# Designing a minibinder against a Ni,Fe-hydrogenase maturation factor

A phenylalanine on a helix, with leucines and acidic side chains nearby, marks this site on a Ni,Fe-hydrogenase maturation factor from Thermoproteaceae. A 91-residue minibinder lays its β-strands across it. Every structure and binding effect described here is computed, not measured.

Target sequence: MRVLVGYIGYLFKGDCAVGLRAGELLRGRGVEAVELSGDVFTMVDELMKLKPEKLILVGAAQRGRRPGAVEVYKFTPRSFGSPLEINDALRPSLEGRISLEDLLIGLSVLGRPTDEIYVVECEPPRPDPVVGLSPEGEKCAEELAKRAEELYVQA

Starting binder: METFTITIKDKDEDGNDVTITITLTINIEDDGEGKTYRINLLIIVEDKDGNLVEVIIIFITYDEKKEKAYIWIILWDAKDGELTMEVIKIN

This is the structural model for those sequences.
């Protein structure tokens, strides 16, 4: 079974970069991990070309949880109530910088490379417009890498 | 990022009044090594009561550095209520 970790992060928004750090840790441990970057359309197409049988997505997601909280779950495509909601949900990709949340919307609307998609995400402790991880962000990145590796070896 | 909107009054195939709203959003970024073009075209057809009749969503992206372009077309029609999608890939 081909298992792939896709990690995403934004370097200029503090702890929203934890996915990039987690990706470095995973690659250092011999995990097949690729950085996802660019707009949602490009990222979905690249994932479709890679054709993983199991996909593990790693990054920060701002959901109002306790700072640094880590959540692991199987992805279920989101339903939309109207085509206008779909257009609104995809418009952030026009800015070229994309979050894990936006990628999940893209996977819901544009298609998926597999039905076996898992998400390993954390609430960024400090999502401010600065470069660099906080100490709490570093701990979160380590936990993200640990949880993603656990899923990776279960295949 | 720039957005342009026009509204057109027209008739459907049965001669009923419709309002067509076309919204074009363009973002062009240049980092000195290449340009990235990102375009959204939203076409909304409404009946005289403001109900959606048809929606066409087009996203176009072109990354000069990667030499990749995509055209994503999402179509919705009130008659069947389902979305259809088409992607055109260049390079």

Mutations are always in the binder. Each mutant is compared with the parent, the best design up to that point.

## The helix bearing target N87

In strand 3, binder N40 hydrogen-bonds to target N87 and R91 and rests against L94, while binder T23 and A78 make no steady contact. Does T23I/N40Q/A78E help, hurt or make no difference?

Prediction: It hurts. Q40 keeps target N87 and L94 but lets go of R91, which also loses its hydrogen bond to binder T25. I23 and E78 stay out of contact. The lost bonds may matter, but no mutation is tested alone.

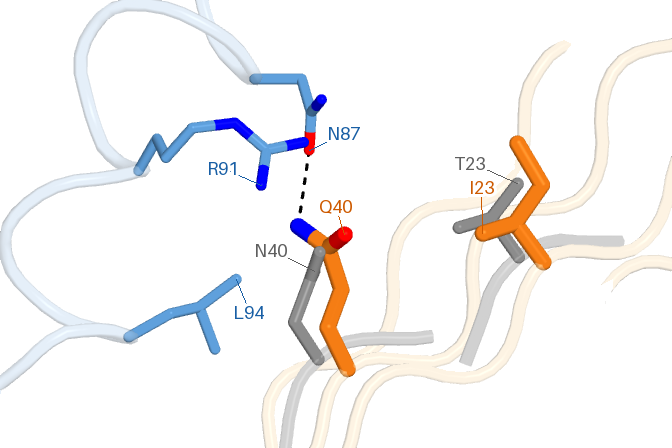
N40Q and T23I with target N87, R91 and L94, showing old side chains in gray, new ones in orange and target residues in blue. In every panel, a dashed line is a polar contact in that particular model; a bond that most other predictions lack is treated as absent in the text.

Binder N27 hydrogen-bonds to the backbone of target L94, which binder I39 grazes. Binder W76 lies on target P83, and binder M85 on target V109 and L110. How does N27R/I39F/W76R/M85Y affect complex formation?

Prediction: It is strongly disfavoured. No reliable binding arrangement emerges, so new contacts cannot be read. Putting a charge against proline and a rigid ring in place of flexible methionine could both disturb the nonpolar fit.

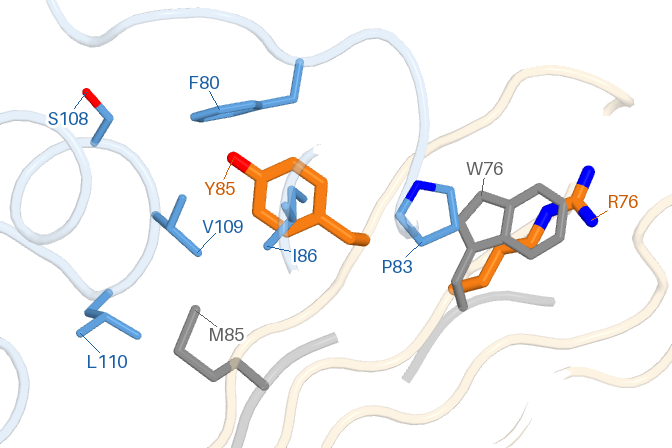
M85Y and W76R, laid onto the parent's pose, near target P83, I86, V109 and L110.

Binder T25 hydrogen-bonds to target R91, and binder N27 to the target L94 backbone. Binder I57 sits against target P83 and N87, while binder I74 brushes target I86, L90 and V109. Is T25S/N27D/I57Y/I74Y an improvement or a regression?

Prediction: A large regression. The model cannot place this mutant with confidence. Tyrosines on neighbouring strands may together be too bulky, though the changes at 25 and 27 could also contribute.

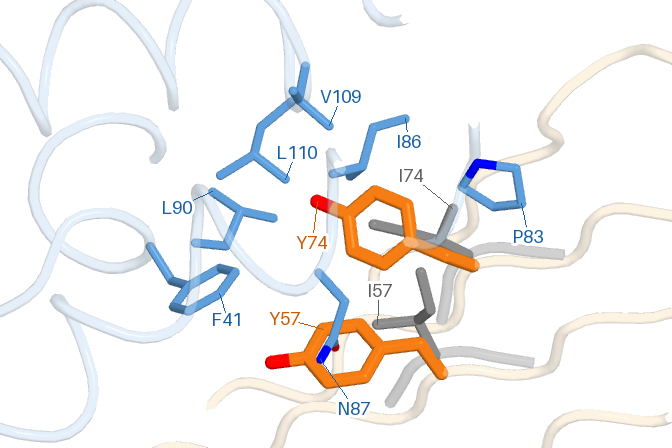
I57Y and I74Y, superposed on the parent's pose, near target F41, P83, N87 and L90.

Binder I6 and D77 have no lasting target contact, and binder N40 bonds to target N87 and R91. Does I6K/N40Q/D77V show enhanced affinity?

Prediction: Yes, modelled affinity is enhanced, and this mutant becomes the parent. Q40 again keeps target N87 and L94 while releasing R91. Binder T61 gains a hydrogen bond to target D39, and binder Y70 one to target E46, although K6 and V77 touch nothing on the target. N40Q has now appeared in both a loss and a gain, so its companions probably make the difference, perhaps through the binder's fold. It also suggests that the R91 hydrogen bonds are dispensable.

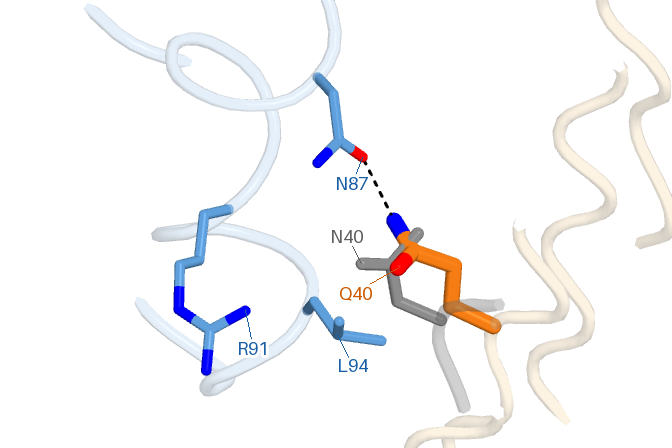
N40Q with target N87, R91 and L94.

## Around target D39 and F41

Binder R38 forms a salt bridge with target D39 and lies along L94 and G96. Binder L83 touches target P83, while binder T3 and I44 skim target R91 and L84, respectively. Does T3R/R38Y/I44M/L83A raise, lower or preserve binding?

Prediction: It lowers computed binding sharply. Y38 covers the same target residues but cannot pair charges with D39, a plausible cost. R3 comes close to the like-charged target R91, M44 meets target L84, and A83 loses contact. The salt bridge from binder K68 to target E46 also disappears.

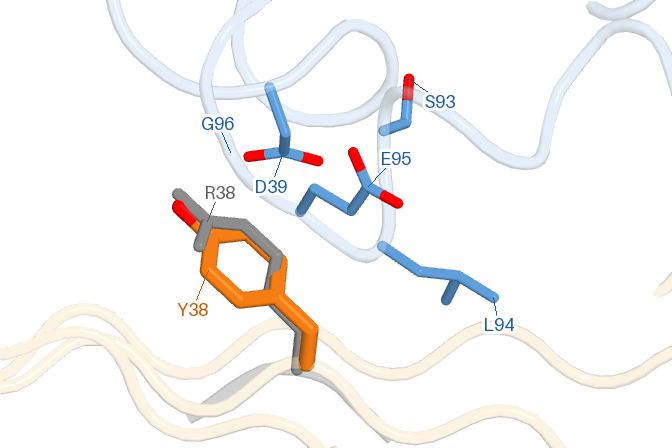
R38Y beside target D39, L94 and G96.

In strand 4, binder V55 touches target P83, and binder F59 nestles against target F41 and L90. In strand 6, binder K89 pairs with target D45. Is V55A/F59D/K89A helpful, harmful or neutral?

Prediction: Very harmful. A55 still reaches target P83, but A89 gives up the salt bridge. Binder D59 loses target L90 and places a carboxylate against F41, near the negative D39. Both the lost nonpolar packing and the poorer charge match probably count.

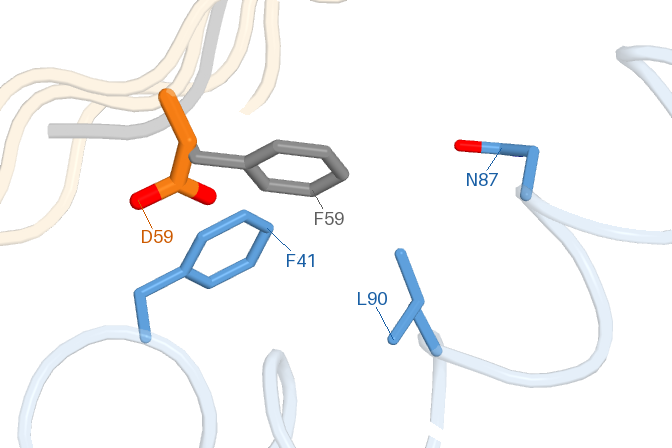
F59D among target F41, N87 and L90.

Binder R38 pairs with target D39, binder Q40 hydrogen-bonds to target N87, and binder loop residue L52 rests on target P83. What does R38H/Q40H/L52S do to complex formation?

Prediction: It is disfavoured. H40 keeps the bond to target N87, but S52 leaves P83. H38 offers target D39 a hydrogen bond in place of the salt bridge. Histidine is shorter than arginine and mostly uncharged, so it may be a weaker partner for aspartate.

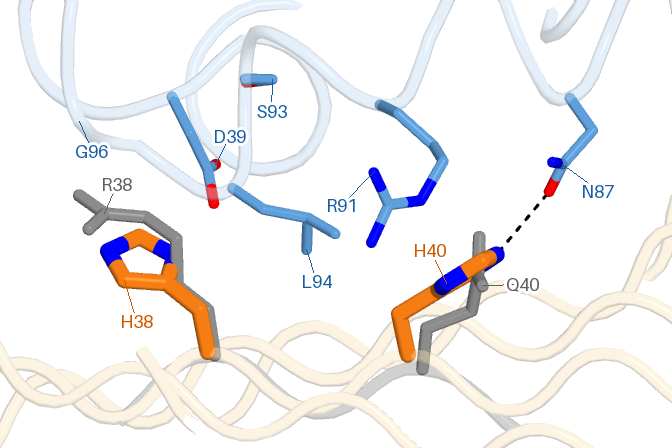
R38H and Q40H with target D39, N87, R91 and L94.

## The acidic helix and target L110

Binder N27 bonds to the target L94 backbone, and binder I74 and V87 both touch target L110. Does N27K/I74Y/V87W improve on the parent or fall behind it?

Prediction: It falls behind. K27 bonds to the backbone of target E95 instead, Y74 turns to target P83 and I86, and W87 spreads over target V44, D45 and L110. Meanwhile, binder K68 and Y70 lose their polar links to target E46. The larger rings find new surface, but possibly at the expense of the existing fit.

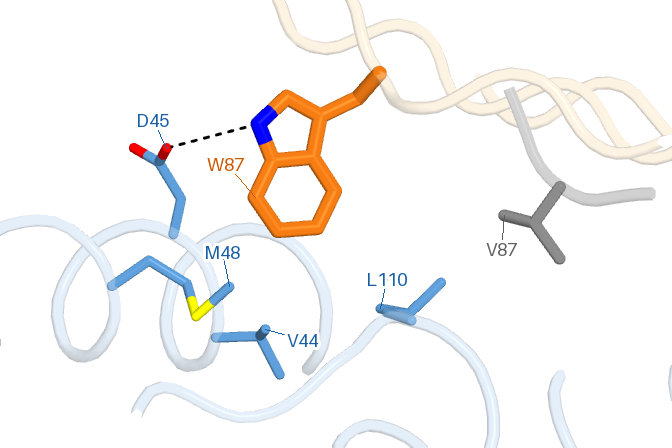
V87W near target V44, D45, M48 and L110, with the parent laid onto the new pose.

Binder Y70, in strand 5, lies across target T42, D45 and E46, hydrogen-bonding to the last. Binder N27, R38 and V55 engage target L94, D39 and P83, respectively. Is affinity enhanced in N27F/R38P/V55I/Y70R?

Prediction: No, expected affinity is greatly diminished, and the binder shifts position. R70 gains a salt bridge to target D45 but leaves E46. F27 trades a backbone hydrogen bond for packing, and I55 stays on target P83. P38 loses target D39 and, lacking a backbone NH, may also distort its strand.

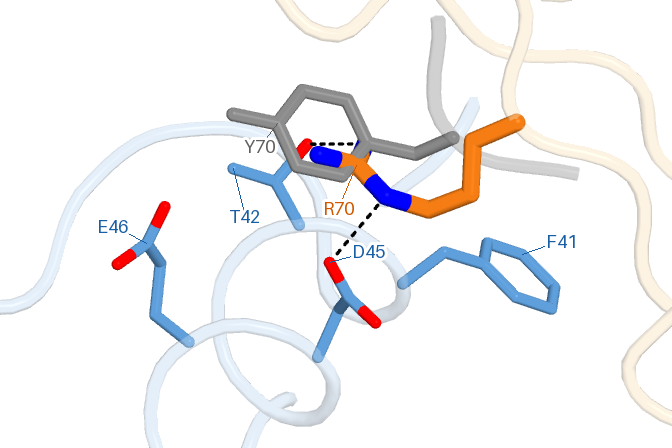
Y70R with target F41, T42, D45 and E46.

Binder T61 hydrogen-bonds to target D39, and binder I57 leans on target N87. Binder T3 and I39 only graze target R91 and L94, respectively. Does T3R/I39W/I57L/T61S strengthen, weaken or preserve binding?

Prediction: Modelled binding is about the same, so the parent stays. L57 keeps target N87, R3 remains marginal, and W39 has no steady contact. S61 loses the bond to target D39, which suggests that bond is not essential.

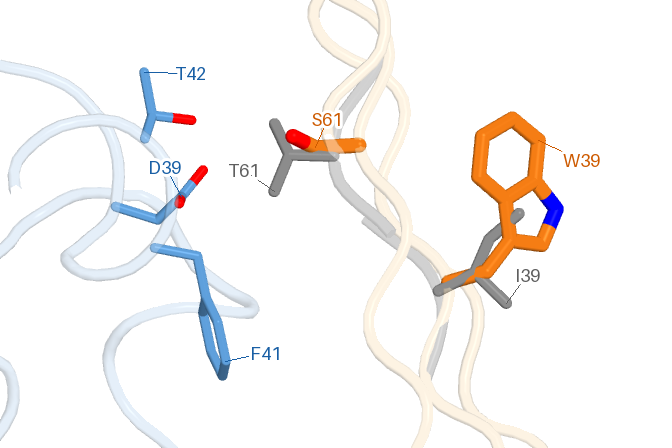
T61S and I39W with target D39, F41 and T42.

Binder F59 contacts target F41 and L90, binder K68 pairs with target E46, and binder L83 touches target P83. Binder N91 is off the interface. Does F59T/K68D/L83I/N91F help, hurt or do neither?

Prediction: It hurts. T59 reaches only target F41, and D68, I83 and F91 make no steady contact. Binder Y70 also loses its bond to target E46. A smaller side chain at 59 and a reversed charge at 68 are both plausible causes.

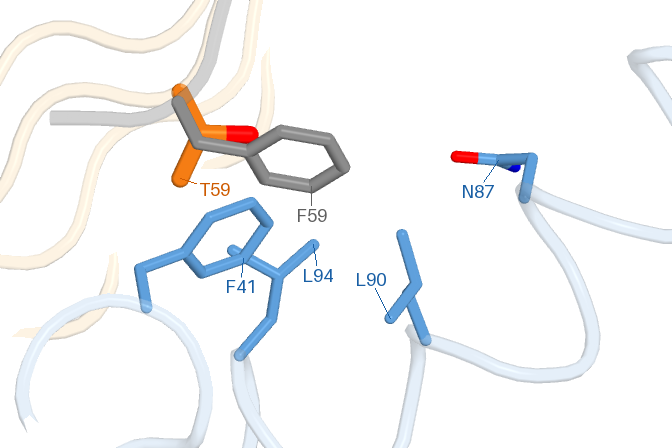
F59T near target F41, N87, L90 and L94.

Binder Y70 covers target T42, D45 and E46. Binder I74 touches target L110, binder L52 touches target P83, and binder I39 skims target L94. Does I39V/L52N/Y70D/I74M favour complex formation?

Prediction: No, it is strongly disfavoured. M74 extends to target F41 and L90, V39 changes little, and N52 leaves target P83. D70 hydrogen-bonds to target T42 but sits close to D45, and binder K68 loses its salt bridge. Repulsion on this acidic helix may outweigh any added packing.

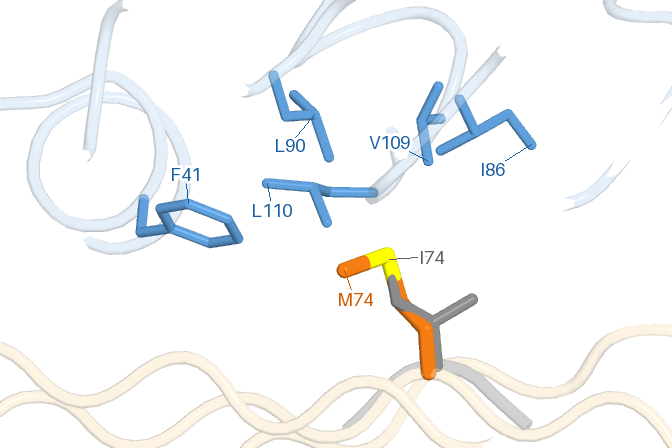
I74M among target F41, I86, L90, V109 and L110.

## From target P83 across to F41

In the current parent, binder I57 contacts target N87, while binder E13, K35 and A78 have no steady contact. Is E13D/K35R/I57M/A78E a step forward or back?

Prediction: A step forward, and it becomes the parent. M57 keeps target N87 and also reaches P83, regaining a contact the starting design had. Methionine's long, flexible chain may suit that span. The other mutations remain off the interface, but indirect contributions cannot be excluded.

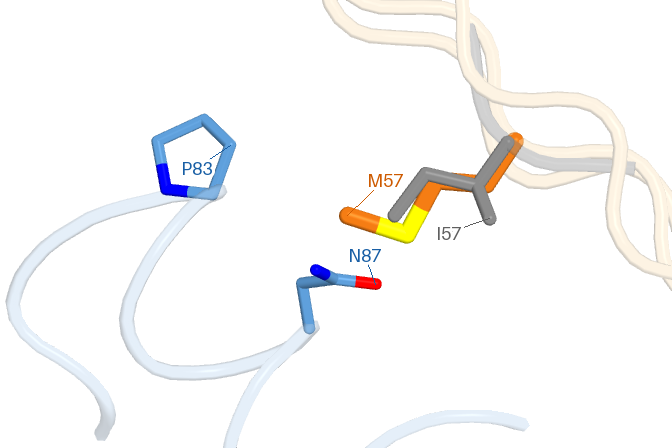
I57M with target P83 and N87.

Binder W72 hydrogen-bonds to the backbone of target F41 and packs against F41, V44, D45 and L110. Binder Y70 bonds to target E46, binder N27 bonds to the target L94 backbone, and binder L83 touches target P83. Does N27F/Y70D/W72F/L83R have higher affinity?

Prediction: No, computed affinity is diminished. F72 retains target F41 and L110, but it is smaller and has no indole NH to donate a hydrogen bond. D70 again sits near target D45, F27 merely rests on target E95, and R83 loses contact. Any of these could contribute.

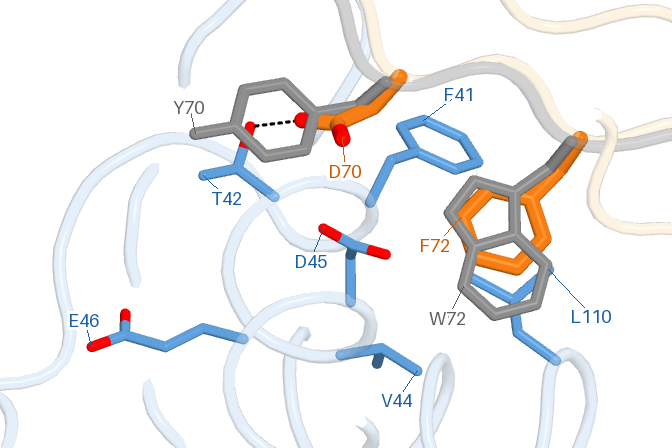
W72F and Y70D with target F41, T42, V44, D45, E46 and L110.

Binder F59 sits against target F41 and L90, and binder L83 against target P83. Binder E29 and L42 brush target G96 and N87, respectively. Is binding raised, lowered or preserved by E29M/L42K/F59Y/L83N?

Prediction: Expected binding is roughly preserved, and the parent is kept. Y59 maintains phenylalanine's contacts, consistent with the ring being what matters. M29 and K42 remain peripheral. N83 leaves target P83, so that contact appears expendable.

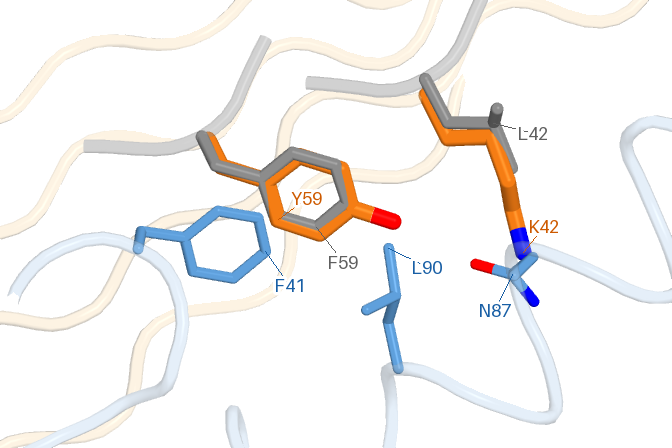
F59Y and L42K with target F41, N87 and L90.

Binder I74 touches target L110, binder F59 meets target F41 and L90, and binder I39 grazes target L94. Would you rate I39F/F59Y/I74A as helpful, harmful or neutral?

Prediction: Harmful. Y59 keeps its partners and adds target L94, F39 stays marginal, and A74 loses contact. F59Y and a large ring at 39 have each appeared in a neutral mutant, so the gap left by I74A is the likeliest cause.

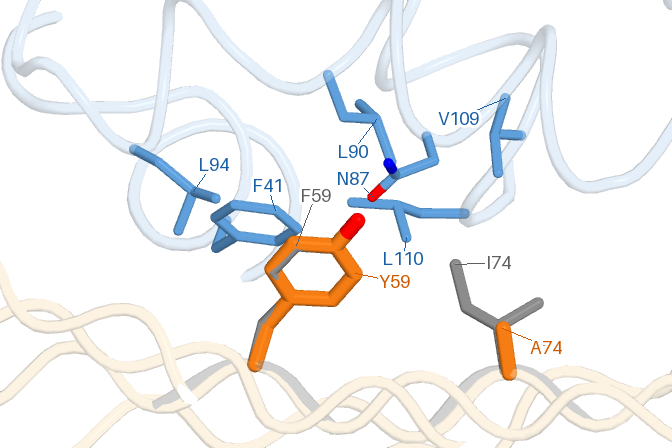
F59Y and I74A near target F41, L90, V109 and L110.

## The whole interface

The best design carries I6K/N40Q/D77V and E13D/K35R/I57M/A78E. It is predicted to bind far better than the starting design, with a confidently modelled interface.

Final binder: METFTKTIKDKDDDGNDVTITITLTINIEDDGEGRTYRIQLLIIVEDKDGNLVEVIMIFITYDEKKEKAYIWIILWVEKDGELTMEVIKIN

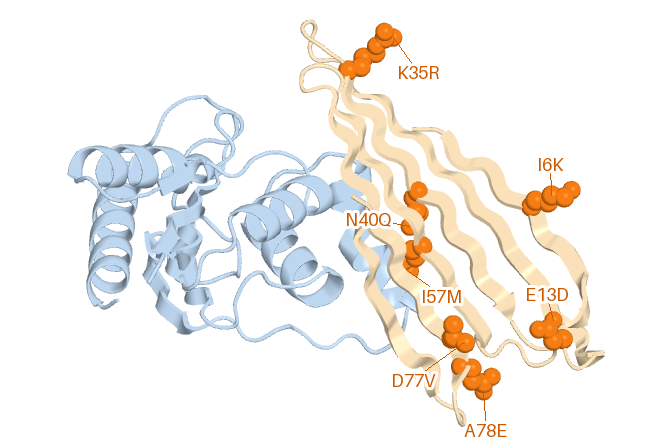
The final complex, with the target pale blue, the binder pale orange and side chains that differ from the start as orange spheres.

Because mutations come in groups, preferences at single positions are inferences. Over target F41, L90 and L110, the predictions favour a nonpolar centre: phenylalanine or tyrosine at binder 59, tryptophan at 72 and isoleucine at 74. Methionine at 57 spans target P83 and N87, with binder L52, V55 and W76 also covering P83.

Around that centre, they favour positive charges facing the target's acids: binder R38 for D39, K68 for E46 and K89 for D45. Binder Y70 supplies both a ring and a hydrogen bond on the acidic helix, while binder N27 and Q40 bond to the target's L94 backbone and N87, respectively. Binder positions 3, 29, 39, 42, 61 and 83 appear more forgiving.

The predictions argue against aspartate at binder 59, 68 or 70, against replacing R38 or N27, and against shrinking or enlarging I74. Extra packing does not appear to make up for losing the charge pairs.